The target was a molybdenum cofactor carrier from Alphaproteobacteria, possibly a single domain of it: MALEKIISGGQTGVDRAALDAALAGDFPCGGWAPLGREAEDGIIPQHYPLDECGQSGTEERTRLNVRDSDATLILTKGADPAALVDGTGLTIEWAAKLSKPYLVVDLGQPADPDGVAECLQGTGILVLNIAGPRESTAPGIYKSALDFINALMAIIERQS

The starting design was an 81-residue minibinder: MRRRRRIRLIRAFPEELTEEELRELREELEEIAIRAGIDIEVEDENKLITADISSENPGTARAKREVFEVLREYQRRVLAR

A model of the two together, with the target as the first chain:
């Protein structure tokens, strides 16, 4: 069985990179955005296929994205994404509460898209939530995440 | 300079592993690490098992899947008690 869909919260940085990579590759994507579609760079553009949850702010949409996925891939720069005070820390808290597996890749080090792809193949993971810091918290993370997710999707496509 | 590839695999458990279960888990992961030539550091804290995997070669991706599946097997075992 192969990955079928990517979801995220639509924030700058990792969230936006996941959606941009999926849309560019014609890969199914979606996810929950906060009520009002707010992100640090303004209103999340309507072409991102996100549903608004019932609350503003990050907590409810983060919970729903973990709930509606089989696993979460966290892309970060740094050793401890749980210490982040943004949606990434909330993602980790909800993954633990909901007993969902998550994978962490530190994009400040050489990345392993082959290892991630292998963990996803044949393990029953169909919907992947992609999370990580927003651009202001980790400048440059959007580009690093975009490069990583593009590499990951290319590996998965070759395997399918 | 050699580049090491890193991935952390984390799985939450509904209850703490017993000392015996944790010892067995560490032994299974160590066997994979030796066979595949990778480094695995295992942490058990607050009902979370973290396998922090690093390797120098890209040809070790299958071993990472094996670790992921071992964590899933133990989670199923704990759920079944």
């Amino acid at each position: 069985m192969a990955l079928e869909k990517i979801i995220s919260g639509g924030q700058t940085g990792v969230d936006r990179a996941a959606l941009d990579a999926a849309l560019a590759g014609d890969f199914p994507c979606g996810g929950w955005a906060p009520l009002g579609r707010e992100a640090e760079d303004g209103i999340i553009p309507q072409h991102y296929p996100l549903d608004e949850c019932g609350q503003s702010g990050t907590e409810e949409r983060t919970r729903l994205n973990v709930r509606d996925s089989d696993a979460t891939l966290i892309l970060t720069k740094g050793a401890d994404p749980a210490a982040l005070v943004d949606g990434t820390g909330l993602t980790i808290e909800w993954a633990a509460k909901l007993s969902k597996p998550y994978l962490v890749v530190d994009l400040g080090q050489p990345a392993d898209p082959d290892g991630v792809a292998e963990c996803l193949q044949g393990t029953g993971i169909l919907v992947l939530n992609i999370a990580g810091p927003r651009e202001s918290t980790a400048p440059g993370i959007y580009k690093s995440a975009l490069d990583f997710i593009n590499a990951l999707m290319a590996i998965i496509e070759r395997q399918s | 300079m050699r580049r090491r590839r890193r991935i952390r695999l984390i799985r939450a458990f509904p209850e703490e592993l017993t000392e015996e279960e944790l010892r067995e888990l560490r032994e299974e992961l160590e066997e994979i690490a030796i066979r595949a030539g990778i480094d695995i550091e295992v942490e058990d804290e607050n009902k979370l098992i973290t396998a922090d995997i690093s390797s120098e070669n890209p040809g070790t991706a299958r071993a990472k899947r094996e670790v992921f599946e071992v964590l899933r097997e133990y989670q199923r075992r704990v759920l079944a008690r």

The site comprised a target strand (Tyr102 to Val105), a helix bearing Asp114, Glu118 and Cys119, and the surrounding loops. The binder's first strand paired with the target strand through backbone hydrogen bonds, while its second helix lay against the target helix. Below, residues numbered above 81 belong to the target, and the others to the binder. All structures and outcomes were computed, and none was measured experimentally.

## Candidate 1: I10V

Ile10, in the binder's first strand, lay against the target's Tyr102 and shared a backbone hydrogen bond with it. The calculation strongly favored I10V over the starting design, making it the current lead. Val10 kept both interactions, while Phe68 lost contact with Thr123. The smaller β-branched side chain may have let the strands sit together more comfortably, although the contacts did not explain so large a gain.

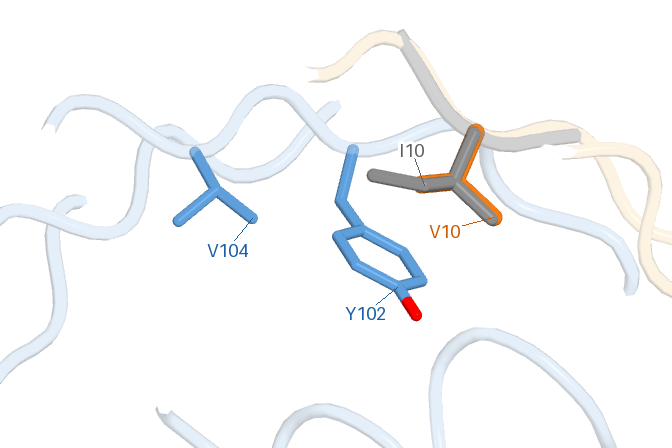
I10V beside Tyr102 and Val104, with the old side chain gray, the new one orange and target residues blue. These views use one predicted model apiece and draw its polar contacts as dashes; the text goes by what most predictions agree on, which may be fewer bonds.

## Candidate 2: A61T+R62A+F68V+R72K

In the second helix, Ala61 touched Asp114 and Glu118, Arg62 grazed Glu118, and Arg72 hydrogen-bonded to the Thr123 backbone. Phe68 covered a hydrophobic patch formed by Pro101, Leu103, Cys119 and Ile125. The candidate ranked far worse than the current lead and could not be placed reliably on the target. Valine was perhaps too short to cover the patch, but any of the substitutions could have contributed.

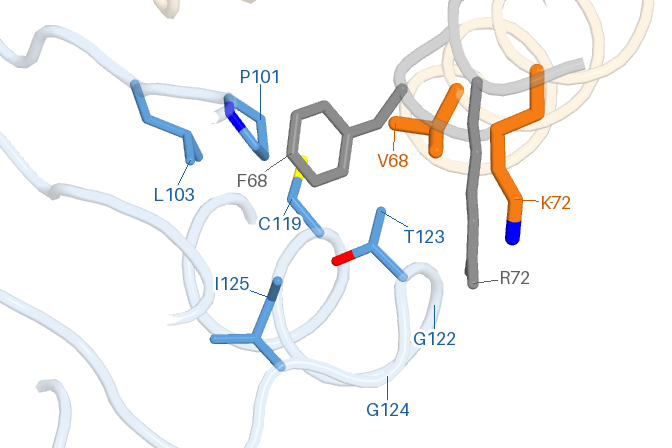
F68V and R72K with target residues Pro101, Leu103, Cys119, Thr123 and Ile125.

## Candidate 3: R5I+F68E

Arg5 rested against Pro110 and Asp112, and Phe68 occupied the hydrophobic patch. Replacing both was predicted to be severely damaging, and no dependable binding mode emerged. Burying a carboxylate among nonpolar groups is costly, which made Glu68 a plausible cause, though its effect was not separated from that of R5I.

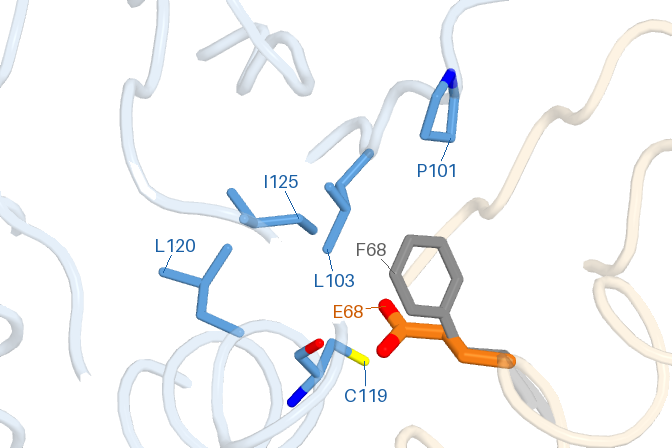
F68E laid onto the earlier design's pose, near target residues Pro101, Leu103, Cys119 and Ile125.

## Candidate 4: R6Q+V10I+A61Y+F68M

Arg6 brushed Val104, Val105 and Gln109, and Val10 paired with Tyr102. Ala61 sat against Asp114 and Glu118, and Phe68 against the hydrophobic patch. The calculation strongly disfavored this combination and left its placement uncertain. Restoring Ile10 undid an earlier gain, and tyrosine may have needed more room than position 61 offered.

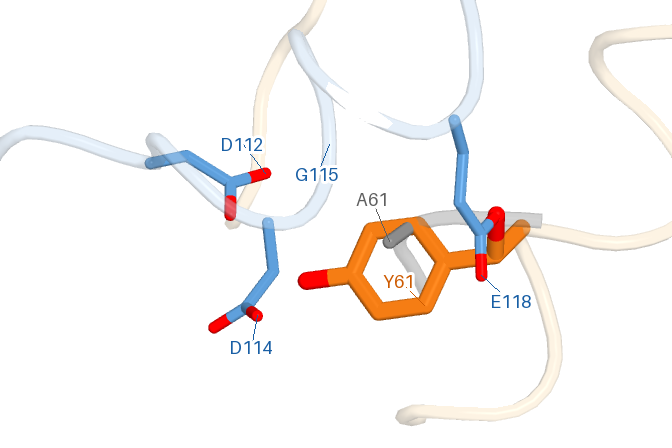
A61Y among target residues Asp112, Asp114, Gly115 and Glu118.

## Candidate 5: R65K+E69H

Arg65 lay along Glu118 and hydrogen-bonded to the Gln121 backbone, while Glu69, one helical turn away, touched Thr123. The pair ranked far worse. Yet Lys65 and His69 preserved those contacts, and Phe68 regained Thr123. Removing the negative charge at position 69 may have mattered, but the contacts offered no explanation.

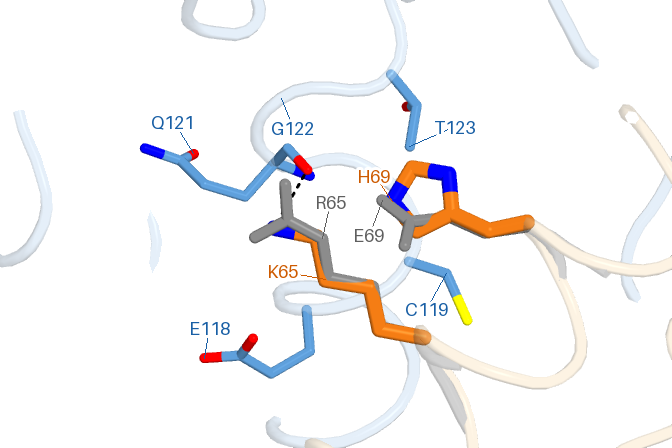
R65K and E69H facing target residues Glu118, Gln121 and Thr123.

## Candidate 6: I7L+L17M

Ile7, in the first strand, touched Val116, whereas the loop residue Leu17 had no persistent target contact. These substitutions were predicted to be advantageous, and both entered the current lead. Leu7 reached Gly115 as well as Val116, and Arg65 gained a salt bridge to Glu118 and contact with Thr123. Leucine's different branching may have suited the target helix, although a contribution from Met17 could not be excluded.

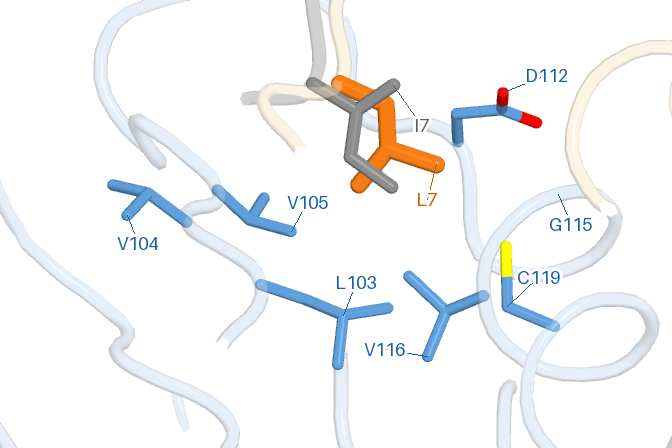
I7L near target residues Leu103, Val105, Gly115, Val116 and Cys119.

## Candidate 7: R5S+I49V+N57V+E73R

Arg5 now contacted Ala111 and Asp112. Ile49 in the third strand, Asn57 in a loop and Glu73 in the second helix had no lasting target partners. The candidate ranked better and became the current lead, with all four substitutions carried forward.

Val57 made a new contact with Asp112, while Ser5 only skimmed Pro110 and Asp112. Leu7 loosened from Gly115 and Val116, and Lys64 from Gly115. The added packing at position 57 may have outweighed these losses, but no single substitution could be credited.

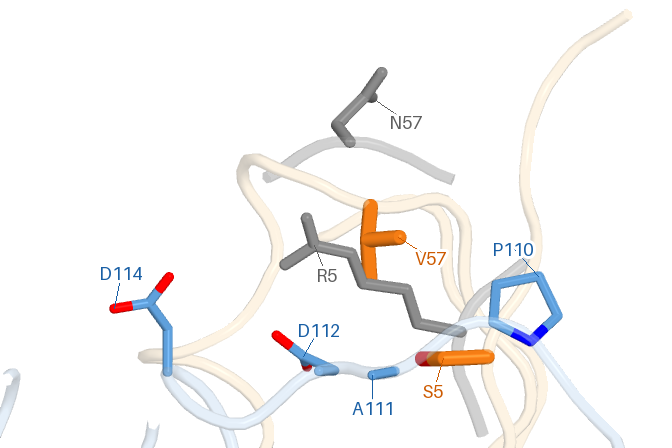
R5S and N57V around target residues Pro110, Ala111, Asp112 and Asp114.

## Candidate 8: F68Y

In the current lead, Phe68 rested on Pro101, Leu103 and Cys119. Adding a hydroxyl group to its ring was expected to hurt. Tyr68 kept Cys119 but exchanged Pro101 and Leu103 for Thr123. Lys64 regained Gly115 and Arg72 bonded to the Thr123 backbone, apparently without compensating. This single substitution suggested that the patch preferred a wholly nonpolar ring.

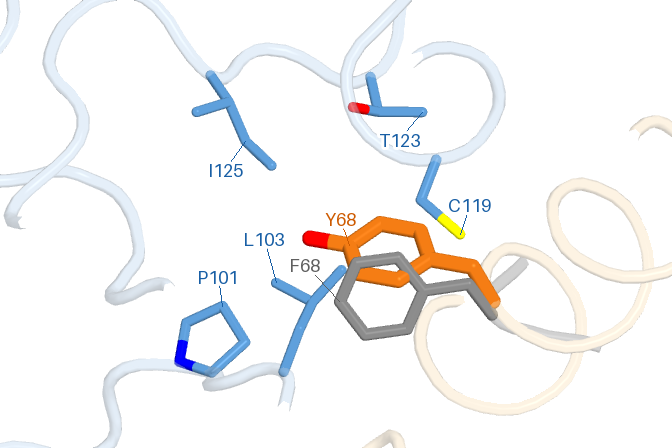
F68Y with target residues Pro101, Leu103, Cys119, Thr123 and Ile125.

## Candidate 9: L7R+L9F+L48R+K64Q

Leu7 lay loosely between the target's strand and helix, Leu9 pressed against Leu103 and Cys119, and Leu48 touched Ala96. Lys64 formed a salt bridge with Asp112. Changing all four ranked far worse and yielded no trustworthy complex. Likely liabilities included charges at formerly nonpolar positions, crowding at position 9 and loss of the salt bridge, but their shares could not be distinguished.

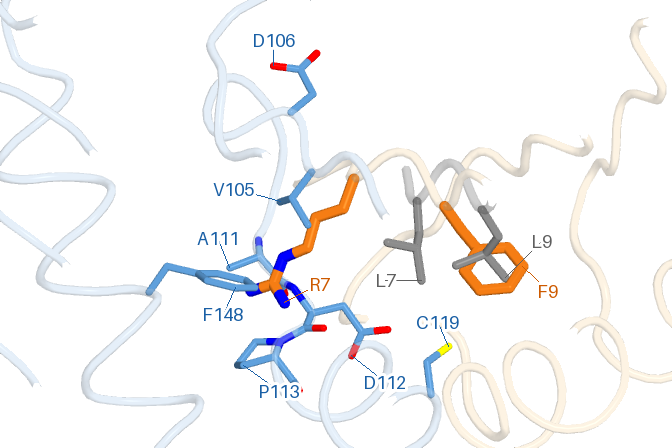
L7R and L9F laid onto the earlier design's pose, near target residues Val105, Asp112, Cys119 and Phe148.

## Candidate 10: R4M+Q75F

Arg4 grazed Pro110, and Gln75 grazed Ser99. The substitutions were predicted to be tolerated, with no clear gain, and were not kept. Met4 lightly touched Gln109 and Pro110, while Phe75 settled against Ser99. An aromatic ring probably had little to gain from a small polar residue at the rim of the site.

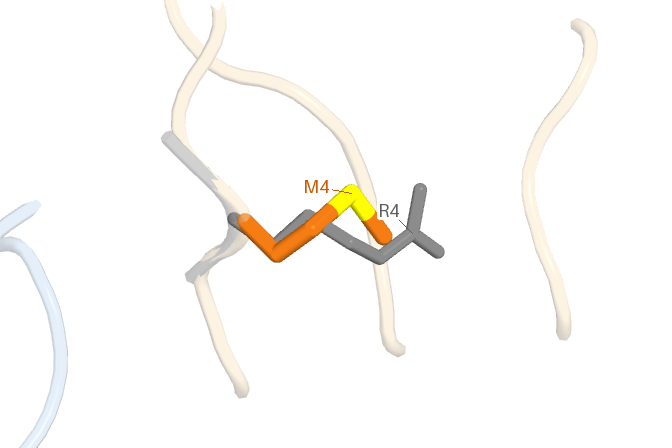
R4M, with no target residue close enough to be drawn.

## Candidate 11: R4H+L7A+R65E+F68M

Arg4 and Leu7 made only glancing contacts, whereas Arg65 formed the salt bridge to Glu118 and Phe68 covered the hydrophobic patch. This set was heavily disfavored by the calculation, and its position on the target was unresolved. Glu65 might have repelled Glu118, and flexible methionine might have replaced the flat ring poorly, though neither was tested alone.

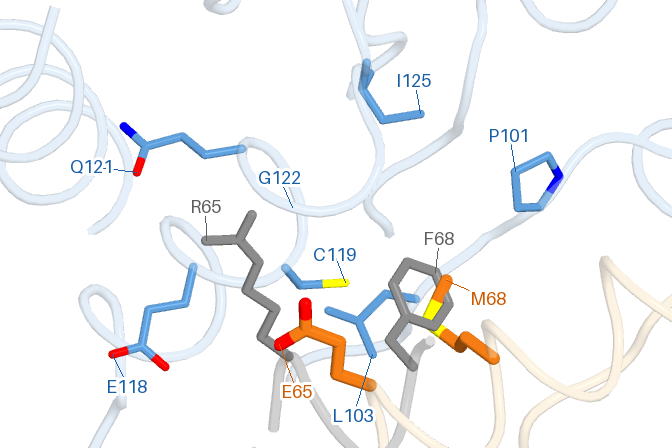
F68M and R65E with target residues Pro101, Leu103, Glu118 and Cys119.

## Candidate 12: L48F+R62K

Leu48, in the third strand, contacted Ala96, and Arg62 just reached Glu118. The candidate ranked worse than the current lead. Nevertheless, Phe48 added Tyr102 to its partners, Lys62 lay more firmly against Glu118, and Arg72 bonded to the Thr123 backbone. The contacts did not account for the decline, a reminder that additional contact need not improve predicted binding.

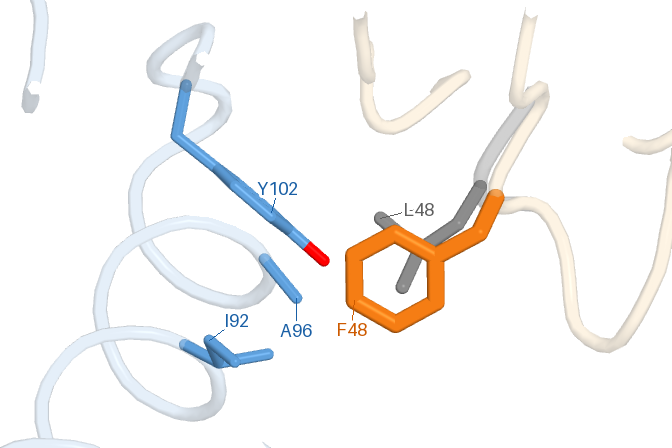
L48F beside target residues Ile92, Ala96 and Tyr102.

## Candidate 13: Q75F+R77K

Near the end of the second helix, Gln75 brushed Ser99, and Arg77 had no stable target contact. The ranking was essentially unchanged, so the current lead stood. Phe75 again lay against Ser99, supporting the inference that this contact was worth little.

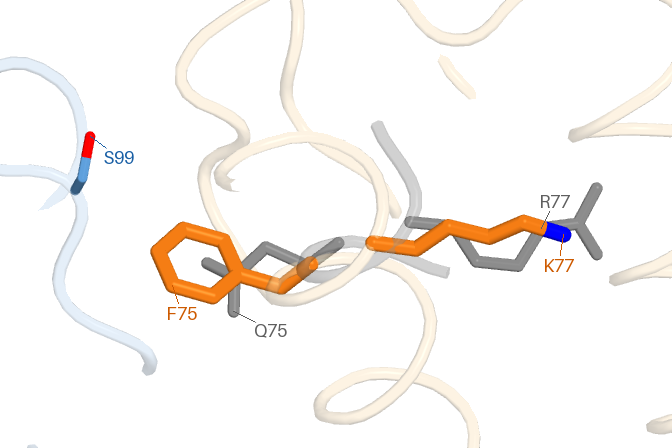
Q75F and R77K with target residue Ser99.

## Candidate 14: R65K+Q75S

Arg65 was ion-paired with Glu118, and Gln75 lightly touched Ser99. The calculation was indifferent to their replacement, which was not adopted. Lys65 lacked the salt bridge but contacted Glu118 and Cys119 and bonded to the Gln121 backbone. Ser75 made no lasting contact, Phe68 gained Ile125, and Arg72 bonded to the Thr123 backbone.

These gains may have offset the missing bridge. Tolerance of Lys65 also pointed toward E69H as the problem in candidate 5, although the surrounding sequences differed.

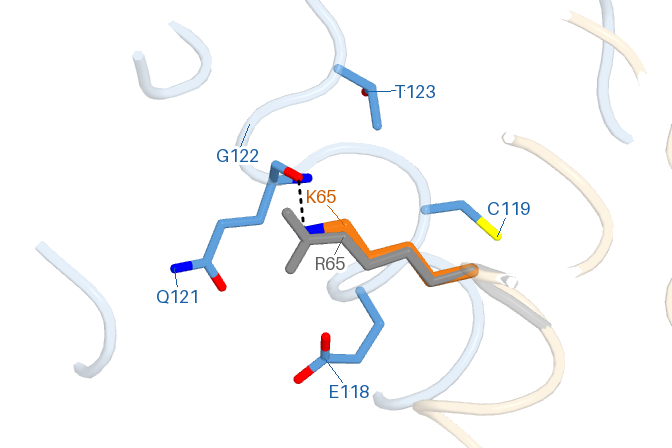
R65K near target residues Glu118, Cys119, Gln121 and Thr123.

## Candidate 15: R4Y+R6Y+R8I+R65N

Arg4 grazed Pro110, and Arg6 grazed Val104 and Gln109. Arg8 lay against Val104 and paired with its backbone, while Arg65 bridged to Glu118. Removing these four arginines was expected to hurt greatly, and no reliable arrangement was found. The loss of so much positive charge near an acidic site was one possible reason, and disturbed strand pairing was another.

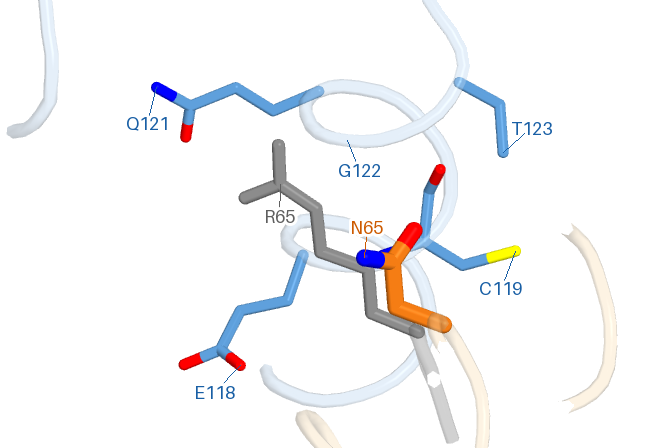
R65N facing target residues Glu118, Cys119, Gln121 and Thr123.

## Candidate 16: T60S

Thr60, in the loop before the second helix, had no consistent target contact. T60S ranked about level with the current lead and was not retained. Ser60 likewise found no partner, so the missing methyl group probably mattered little. Elsewhere, Ser5 gained a hydrogen bond to the Pro110 backbone without evident benefit.

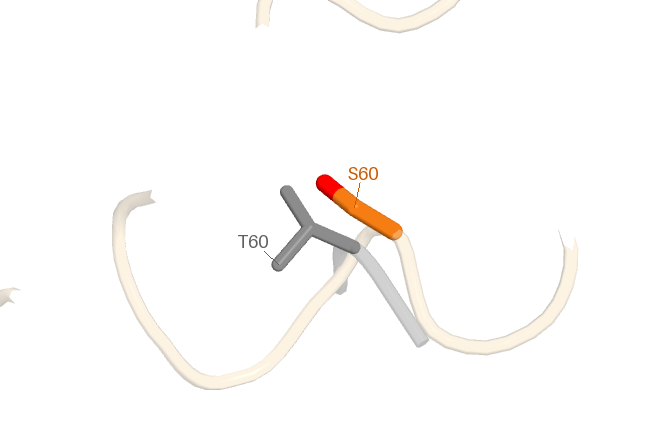
T60S, with no target residue near enough to be shown.

## What the predictions favored

Candidate 7 was the best design overall. It carried R5S+I7L+I10V+L17M+I49V+N57V+E73R and ranked far better than the start, with a confidently predicted interface.

Its sequence was: MRRRSRLRLVRAFPEEMTEEELRELREELEEIAIRAGIDIEVEDENKLVTADISSEVPGTARAKREVFEVLRRYQRRVLAR

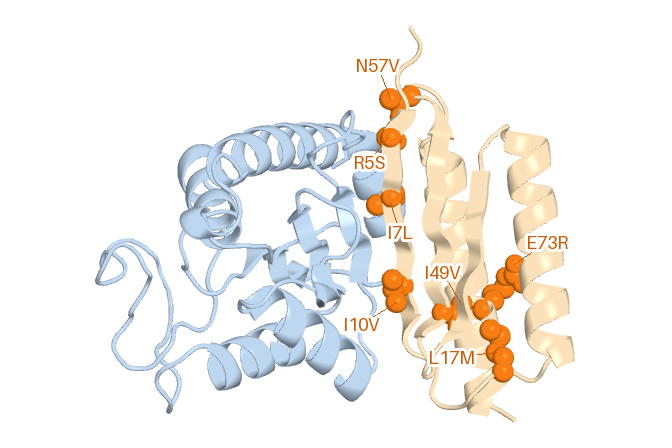
The final complex, with the target pale blue, the binder pale orange and side chains that differ from the start as orange spheres.

The predictions favored a binder strand that paired with the target's Val104 and Tyr102 through positions 8 and 10. Valine rather than isoleucine at position 10 was the only gain traced to a single substitution. Beside this pairing, Leu9 and Phe68 supplied nonpolar cover for Leu103 and Cys119. Every candidate that replaced Phe68 ranked lower, although only tyrosine was tested alone.

Along the target's acidic surface, the favored design had a small alanine at position 61 and positive side chains at 64 and 65, facing Asp112 and Glu118. Leu48 and Glu69 contacted Ala96 and Thr123, respectively. Leu7 and Val57 arrived in favorable combinations, while positions 60 and 75 tolerated change.

The calculations argued against a polar group at position 68. Less directly, they disfavored combinations that enlarged positions 9, 48 or 61, placed charge at 7 and 48, put histidine at 69, or stripped positive charge from the binding face.